# Tuning a minibinder against a Pseudomonas TIGR02391 family protein

The target is a TIGR02391 family protein from Pseudomonas.

Target sequence: MIFGYIDLAVRFFDSPDLAISTAFRRLEDIVRDRIGVYDKSGSNLFKRAFEGDQSVLHWDDLDRGEQTGKSGLFVAVFLAYRNPRAHREMITDPSEAVREFMLINQLYILEALSIPRVNDVSV

Starting binder sequence: SEEAEEERQESIQDLSENIESQAEEIKQLKEELKEAKEELDELEDDGSDDSDEEAASTRRTIASLKLQIDVLEESIEDLKVMKKRLQ

Computed backbone of the complex, before any changes:
Amino acid sequence: MIFGYIDLAVRFFDSPDLAISTAFRRLEDIVRDRIGVYDKSGSNLFKRAFEGDQSVLHWDDLDRGEQTGKSGLFVAVFLAYRNPRAHREMITDPSEAVREFMLINQLYILEALSIPRVNDVSV
Amino acid sequence: SEEAEEERQESIQDLSENIESQAEEIKQLKEELKEAKEELDELEDDGSDDSDEEAASTRRTIASLKLQIDVLEESIEDLKVMKKRLQ
């Protein structure tokens, strides 16, 4: 399985906040392993991974505005939804939790579609 | 309660709409994949140096399209599992 979070979907309603927290942690681990940078977390990790012309990862055939938007989505979602969970226990309404999980699902799709930049120009 | 039932139905609708959107994207990607495979067949028949470079680019496009389809198919499976749990 490319995503590896079907187990979270199966048990989602048993503990939605745990499923969401675990999904964020796994996404962070996936990206950290892909770019080989183990001293970063949260928004700093995603900025190193996706932000700007010197990012480690990017999406092929997208214009600069789309690249900026997609990279910013990772940072914004973690700040809005993951960081509050790191600071306190949360009980999220099931319908809101489903929407948050679908948002994380979009981040997983974007991560899976990203490719390493080709920075080696031999002349 | 009535509010809980309304929230459950809203979640089912949200999941359904997301599944349908991803399924439509898969349909479009499969059409693009078919076109890319036809282009590759034409380029491989040509055999020129320019055609070899275009063929390599087309092979990367095909690999990318296959990956996008696989990613979306797995995503849809996950969302369907969640939807079934609500029903």
């Amino acid at each position: 399985m490319i995503f590896g979070y079907i187990d979270l979907a199966v048990r989602f309603f048993d503990s939605p906040d745990l499923a969401i927290s675990t999904a964020f942690r796994r996404l962070e681990d996936i990206v950290r392993d892909r770019i080989g940078v183990y001293d970063k977390s949260g928004s700093n990790l995603f900025k190193r991974a996706f932000e700007g012309d010197q990012s480690v990862l990017h999406w092929d055939d997208l214009d600069r505005g789309e690249q900026t938007g997609k990279s910013g989505l990772f940072v914004a979602v973690f700040l809005a939804y993951r960081n509050p969970r790191a600071h306190r226990e949360m009980i999220t309404d099931p319908s809101e939790a489903v929407r948050e999980f679908m948002l994380i699902n979009q981040l997983y799709i974007l991560e899976a579609l990203s490719i390493p930049r080709v920075n080696d120009v031999s002349v | 309660s009535e509010e809980a039932e309304e929230e459950r139905q809203e979640s089912i609708q949200d999941l359904s709409e997301n599944i349908e959107s991803q399924a439509e994207e898969i349909k479009q990607l499969k059409e693009e994949l078919k076109e890319a495979k036809e282009e590759l067949d034409e380029l491989e028949d040509d055999g020129s140096d320019d055609s070899d470079e275009e063929a390599a680019s087309t092979r990367r496009t095909i690999a990318s399209l296959k990956l996008q389809i696989d990613v979306l198919e797995e995503s849809i499976e996950d969302l369907k599992v969640m939807k079934k749990r609500l029903q």

All structures and outcomes here are computed predictions, not experimental measurements.

## Glutamine 22 to phenylalanine, aspartate 70 to threonine, leucine 79 to arginine

In the binder's first helix, Gln22 hydrogen-bonds to target Asn105. In its second, Asp70 rests on target Ile2, and Leu79 grazes target Met102 and Asn105.

This candidate is predicted to bind far worse than the starting design, which remains the baseline. No reliable complex emerges. Losing a hydrogen bond and placing a charge near a nonpolar surface are possible causes.

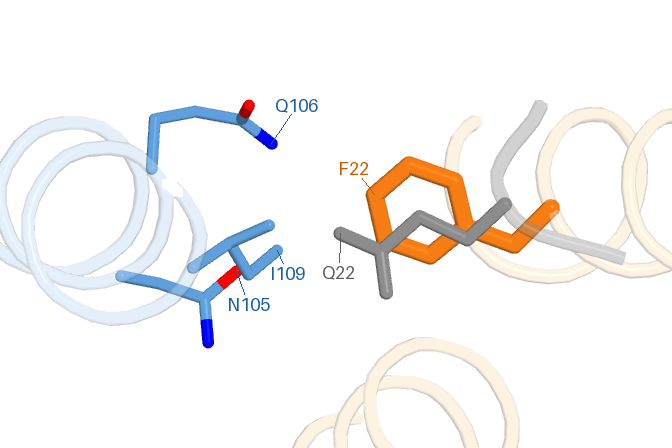
Glutamine 22 to phenylalanine, overlaid on the earlier pose near target Asn105, Gln106 and Ile109, with the old side chain gray, the new orange and target residues blue. These views use one predicted model apiece and draw its polar contacts as dashes; the discussion ignores those that don't recur across predictions.

## Leucine 67 to tyrosine, glutamate 77 to serine, arginine 85 to histidine

Along the binder's second helix, Leu67 brushes target Ile2 and Ala112, and Glu77 brushes target Ile6. Arg85 lies against target Phe13 and forms a salt bridge with target Asp14.

The predicted effect is favorable for binding, and the candidate becomes the baseline. Tyr67 covers target Ala112 and hydrogen-bonds to target Glu111, while binder Gln68 gains a bond to the Ala112 backbone. His85 keeps the Phe13 contact, and Ser77 sits free. The new bonds may outweigh the salt bridges lost at binder positions 85 and 10.

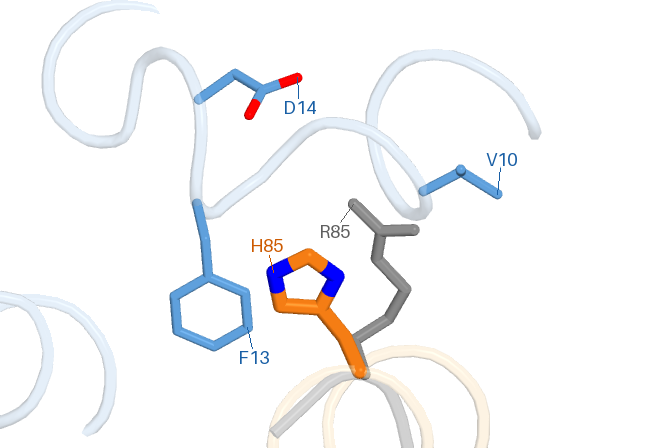
Arginine 85 to histidine, beside target Val10, Phe13 and Asp14.

## Glutamate 53 to lysine, valine 81 to glycine

Both lie in the binder's second helix. Glu53 has no lasting partner, while Val81 meets target Ala9 and Val10.

Predicted engagement with the target likely intensifies, so both substitutions are carried forward. Neither new residue holds a contact, which leaves the gain unexplained.

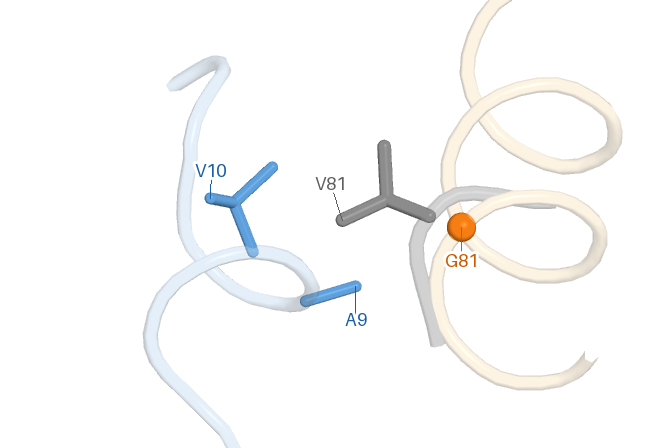
Valine 81 to glycine, near target Ala9 and Val10.

## Tyrosine 67 to phenylalanine, leucine 86 to valine

Binder Tyr67 bonds to target Glu111, and Leu86, at the end of the same helix, leans on target Phe13.

Relative to the baseline, the pair seems to strongly disfavor complex formation in the model. No dependable pose is found. Phenylalanine lacks the bonding hydroxyl and valine has less reach, so either could be responsible.

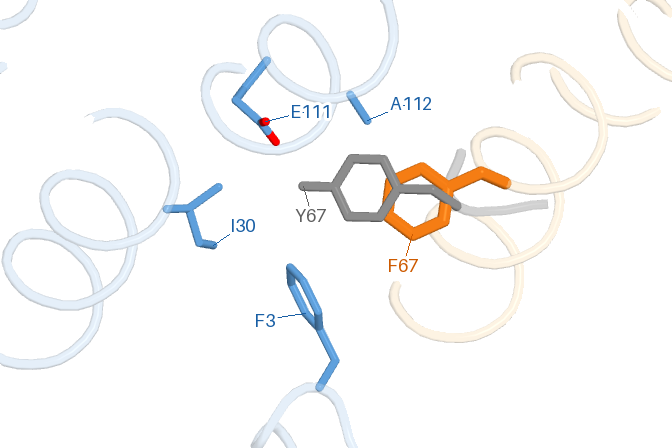
Tyrosine 67 to phenylalanine, among target Phe3, Ile30, Glu111 and Ala112.

## Tyrosine 67 to aspartate, glutamate 74 to valine, serine 75 to glutamine

In the binder, Tyr67 bonds to target Glu111 and Ser75 to target Asn105, while Glu74 now has no steady partner.

With these substitutions, predicted binding comes out much weaker than for the baseline, and the pose is uncertain. Aspartate could repel target Glu111, and glutamine may be too long for the serine's place.

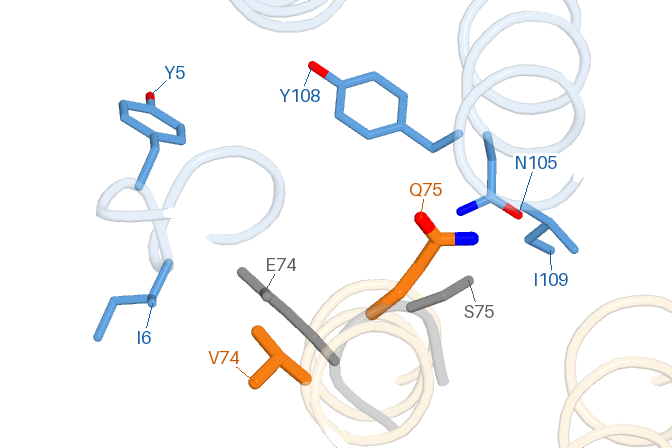
Serine 75 to glutamine and glutamate 74 to valine, overlaid on the earlier pose near target Tyr5, Ile6 and Asn105.

## Serine 64 to asparagine, leucine 79 to tyrosine

In the binder's second helix, Ser64 is unengaged, and Leu79 now sits against target Phe101 and Met102.

This candidate is predicted to bind better and becomes the baseline. Tyr79 keeps both contacts and hydrogen-bonds to target Asn105, which binder Gln22 releases. Binder Asp78 reaches target Phe101, while Asn64 only skims target Ile115. Tyrosine plausibly suits this patch by offering a ring to the nonpolar residues and a hydroxyl to the amide.

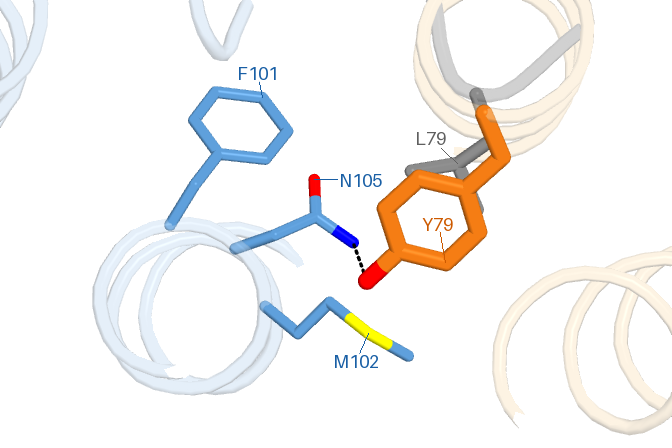
Leucine 79 to tyrosine, with target Phe101, Met102 and Asn105.

## Glutamate 7 to alanine, serine 11 to leucine, tyrosine 67 to methionine

In the binder's first helix, Glu7 lies near the like-charged target Asp93, and Ser11 grazes target Ser95 and Val98. Tyr67 supplies the bond to target Glu111.

The computed effect is very unfavorable for binding. Ala7 removes the like-charge pairing, and Leu11 contacts target Ser95, Val98 and Arg99. However, Met67 keeps only target Ala112, and binder Gln68 loses its backbone bond, losses that may outweigh those gains.

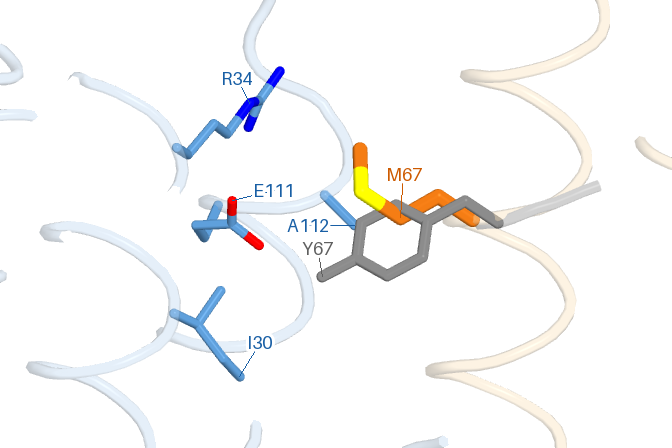
Tyrosine 67 to methionine, among target Ile30, Arg34, Glu111 and Ala112.

## Tyrosine 67 to phenylalanine, aspartate 78 to asparagine, leucine 86 to isoleucine

Binder Tyr67, Asp78 and Leu86 meet target Glu111, Phe101 and Phe13, respectively.

Modelled engagement likely fades sharply. The pose shifts: Phe67 lies against target Ile2, Ala112 and Leu113, Asn78 moves to target Ile6 and Ala9, and Ile86 stays on Phe13. The hydrogen bonds from binder positions 67 and 68 both disappear, suggesting that they help position the helix.

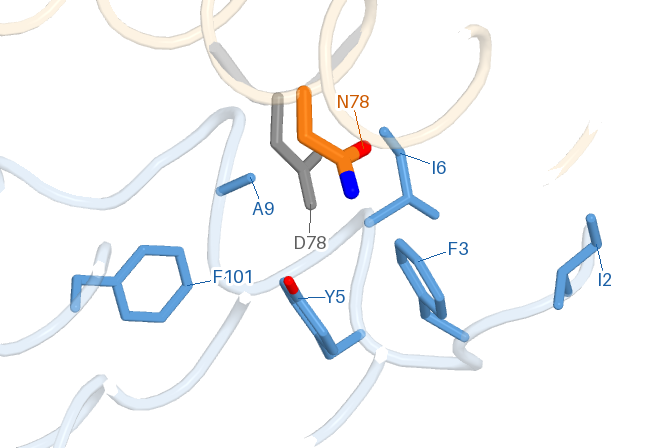
Aspartate 78 to asparagine, near target Ile6, Ala9 and Phe101.

## Aspartate 14 to isoleucine, glutamate 74 to phenylalanine

Asp14, in the binder's first helix, touches target Met102, while Glu74, in the second, has no regular contact.

Against the baseline, these substitutions seem to strongly disfavor the predicted complex. Ile14 retains Met102, and Phe74 spreads over target Ile2, Tyr5 and Ile6, so the added contacts do not explain the decline. Binder Asp78 leaves target Phe101, which may signal a poorer fit.

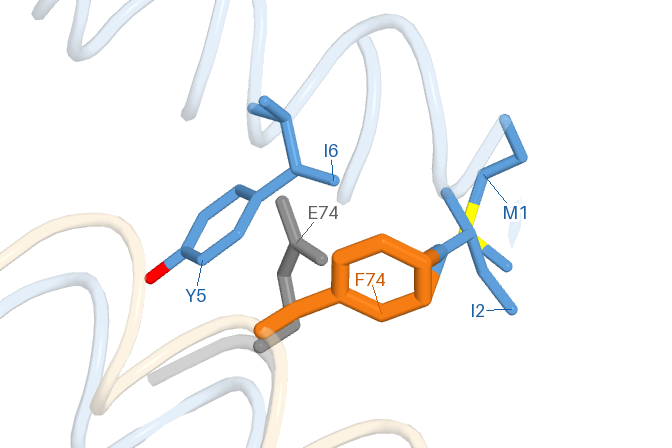
Glutamate 74 to phenylalanine, beside target Met1, Ile2, Tyr5 and Ile6.

## Glutamine 68 to asparagine, glutamate 74 to alanine, aspartate 78 to glutamate

Binder Gln68 bonds to the backbone of target Ala112 and touches target Leu113. Further along the helix, Glu74 is free and Asp78 meets target Phe101.

Predicted binding comes out far weaker than for the baseline, without a trustworthy pose. Asparagine may be too short to reach the backbone, although the other substitutions could also contribute.

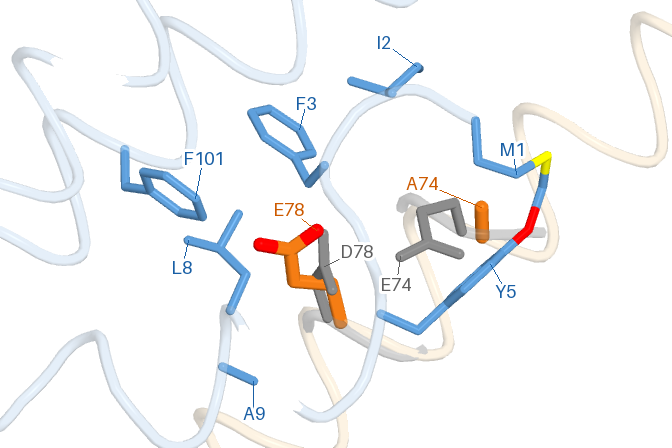
Aspartate 78 to glutamate and glutamate 74 to alanine, near target Ile2, Tyr5, Ala9 and Phe101.

## Arginine 8 to proline, glutamine 22 to valine, tyrosine 79 to phenylalanine

In the binder's first helix, Arg8 brushes target Ser95 and Gln22 rests on target Ile109. In the second, Tyr79 bonds to target Asn105.

This candidate is expected to bind far worse. Phe79 preserves the packing but cannot form the bond, Val22 scarcely reaches Ile109, and Pro8 loses contact. Proline also disrupts helices, so the missing hydroxyl need not be the only cause.

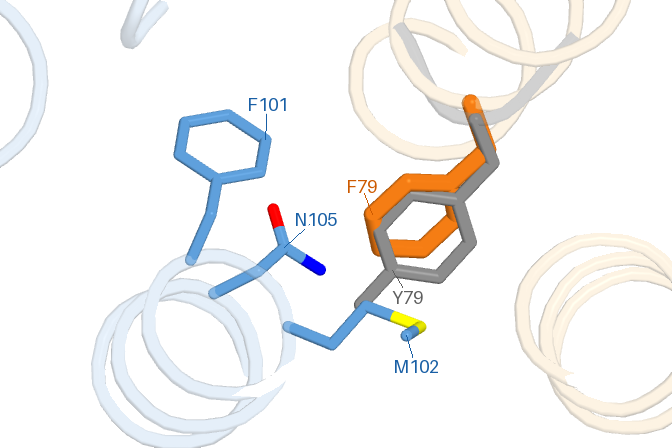
Tyrosine 79 to phenylalanine, with target Phe101, Met102 and Asn105.

## Glutamine 22 to glutamate, tyrosine 67 to histidine, aspartate 78 to glycine

Binder Gln22 touches target Ile109, Tyr67 bonds to target Glu111, and Asp78 adjoins target Phe101.

The predicted effect is unfavorable for binding. Glu22 gains a hydrogen bond to target Gln106, but His67 keeps only target Ala112, and Gly78 hardly touches the target. Binder Gln68 loses its bond and Tyr79 leaves Phe101, so the second helix probably sits less snugly.

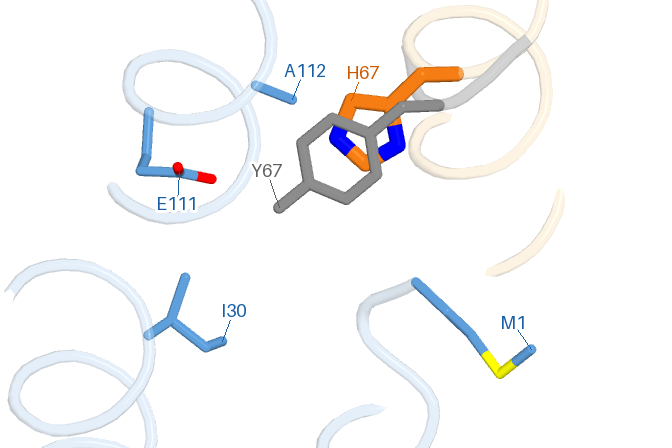
Tyrosine 67 to histidine, near target Ile30, Glu111 and Ala112.

## Glutamate 74 to histidine, methionine 82 to valine

In the binder's second helix, Glu74 is unpartnered, and Met82 nestles among target Phe12, Phe13 and Phe101.

Computed engagement likely fades considerably. His74 picks up target Met1 and Ile6, while Val82 reaches target Ala9 but loses Phe12. A short, branched side chain may underfill this aromatic pocket.

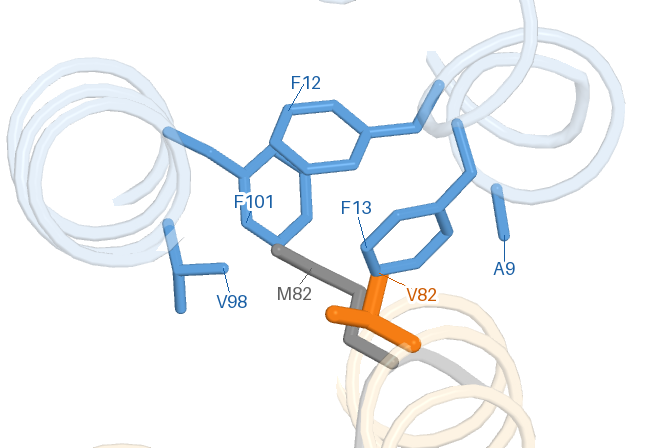
Methionine 82 to valine, among target Ala9, Phe12, Phe13, Val98 and Phe101.

## Leucine 15 to phenylalanine, histidine 85 to valine

Leu15, in the binder's first helix, covers target Val98 and Met102. His85, in the second, lies on target Phe13.

The pair seems to leave predicted complex formation essentially unaffected, and the baseline stays. Phe15 adds target Phe13 and Val85 adds target Val10, while binder Asn18 and Asp78 lose contacts. Gains and losses may cancel.

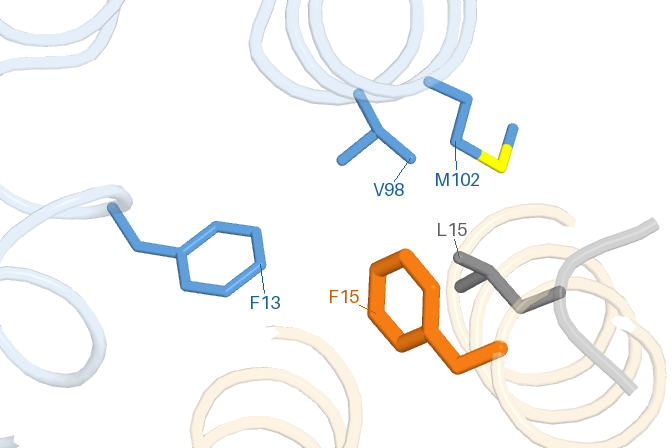
Leucine 15 to phenylalanine, beside target Phe13, Val98 and Met102.

## Leucine 15 to methionine, serine 75 to asparagine, aspartate 78 to glycine

Binder Leu15 meets target Val98 and Met102, Ser75 bonds to target Asn105, and Asp78 touches target Phe101.

Modelled binding comes out weaker than for the baseline. Asn75 bonds to both target Tyr5 and Asn105, but Met15 loses Val98, and neither Gly78 nor binder Tyr79 holds Phe101. The extra bond apparently cannot replace this nonpolar packing.

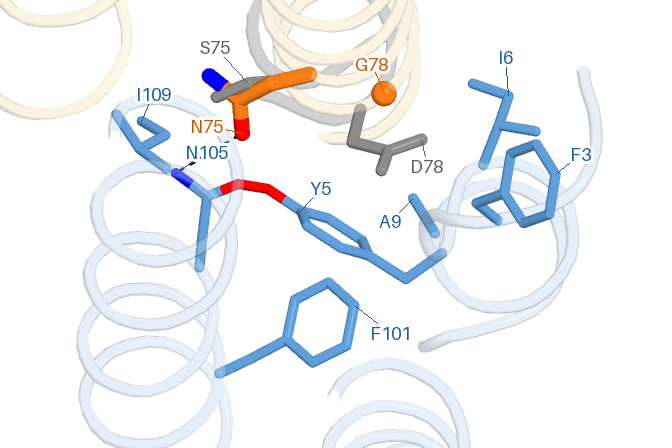
Serine 75 to asparagine and aspartate 78 to glycine, near target Tyr5, Phe101 and Asn105.

## Glutamate 25 to serine, leucine 72 to aspartate

Glu25, in the binder's first helix, skims target Leu113, and Leu72, in the second, presses on target Ile109.

This candidate is predicted to bind much worse. Ser25 loses contact, Asp72 only grazes Ile109, and binder Gln68 loses its backbone bond. A carboxylate is probably a poor replacement for leucine against this hydrophobic surface.

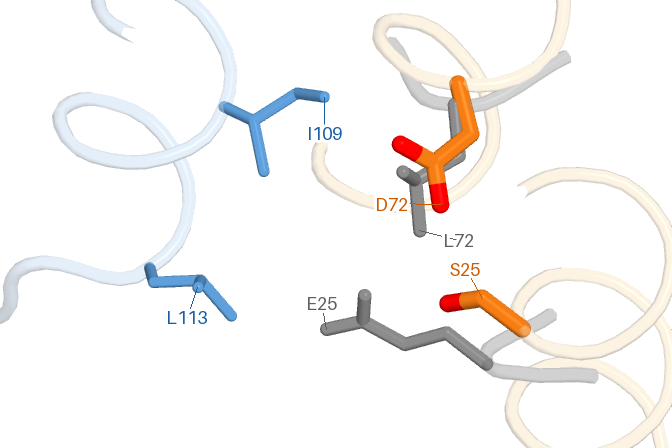
Leucine 72 to aspartate and glutamate 25 to serine, with target Ile109 and Leu113.

## Glutamate 7 to alanine, aspartate 14 to threonine, glutamate 74 to leucine

Binder Glu7 is near target Asp93, Asp14 touches target Met102, and Glu74 has no stable partner.

The modelled effect is unfavorable for binding. Ala7 brushes target Ser95, Thr14 keeps Met102, and Leu74 finds target Ile6. Binder Asp78 and Tyr79 both leave target Phe101, which may cost more than the new contacts provide.

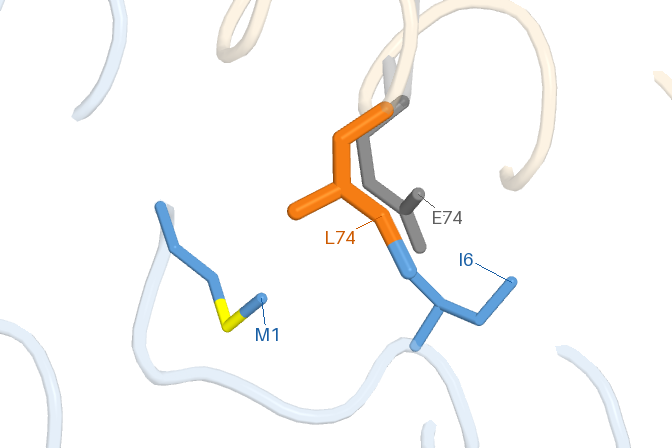
Glutamate 74 to leucine, beside target Met1 and Ile6.

## Serine 11 to threonine, asparagine 18 to serine, methionine 82 to phenylalanine

In the binder's first helix, Ser11 grazes target Ser95 and Val98, and Asn18 touches target Met102. In the second, Met82 occupies the pocket of target Phe12, Phe13 and Phe101.

Predicted engagement likely intensifies, and this candidate becomes the baseline. Phe82 keeps those partners and adds target Ala9 and Val98. Thr11 settles against Val98 and hydrogen-bonds to target Arg99, which also forms a salt bridge with binder Asp14. Ser18 largely withdraws from Met102. A fuller pocket and the polar links to Arg99 may both help.

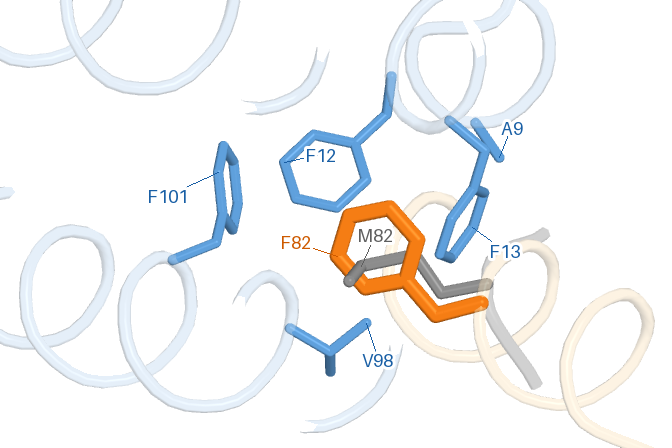
Methionine 82 to phenylalanine, among target Ala9, Phe12, Phe13, Val98 and Phe101.

## Glutamate 39 to arginine, alanine 56 to proline

Neither Glu39, in the binder's first helix, nor Ala56, in the second, has a steady target contact.

These substitutions seem to leave predicted complex formation about unchanged, and the baseline stays. The new residues also miss the target, which probably explains the indifference.

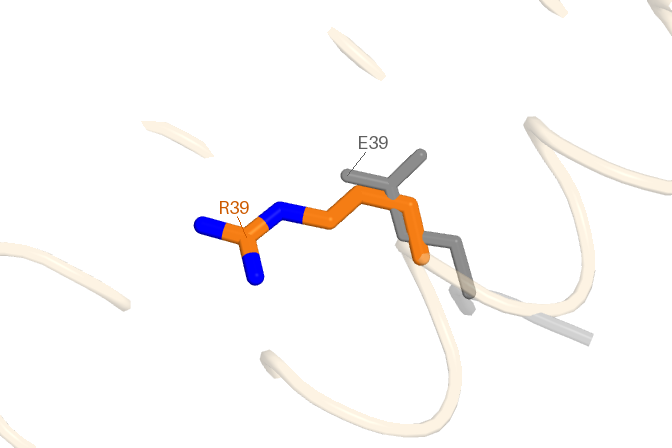
Glutamate 39 to arginine, with no target residue near enough to draw.

## The resulting design

The best design is the baseline that acquired Thr11, Ser18 and Phe82. It also carries Lys53, Asn64, Tyr67, Ser77, Tyr79, Gly81 and His85. Its interface is confidently modelled, and it is predicted to bind far better than the start.

Final binder sequence: SEEAEEERQETIQDLSESIESQAEEIKQLKEELKEAKEELDELEDDGSDDSDKEAASTRRTIANLKYQIDVLEESISDYKGFKKHLQ

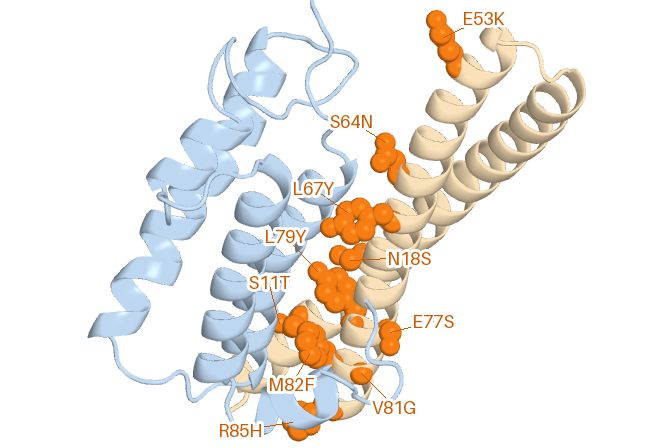
The final complex, with the target pale blue, the binder pale orange and side chains that differ from the start as orange spheres.

## What the predictions favor

Because substitutions came in groups, these preferences are inferences. The binder's second helix carries most of the interface. The predictions favor a large aromatic residue at binder position 82, in the target's phenylalanine pocket, and tyrosines at 67 and 79, which combine packing with hydrogen bonds to target Glu111 and Asn105. They also favor Gln68 for reaching the target's Ala112 backbone, a small polar Ser75 beside target Asn105, and nonpolar Val71 and Leu72 against target Ile109.

On the first helix, they favor Thr11 and Asp14 as polar partners for target Arg99, and a bulky hydrophobic residue at 15 over target Val98 and Met102.

The predictions discourage replacing either tyrosine, shrinking position 82, or putting charge at 72 or 79. Every candidate that replaces binder Glu74 or Asp78 also fares worse, even when it adds contacts, so touching more of this target does not by itself improve predicted binding.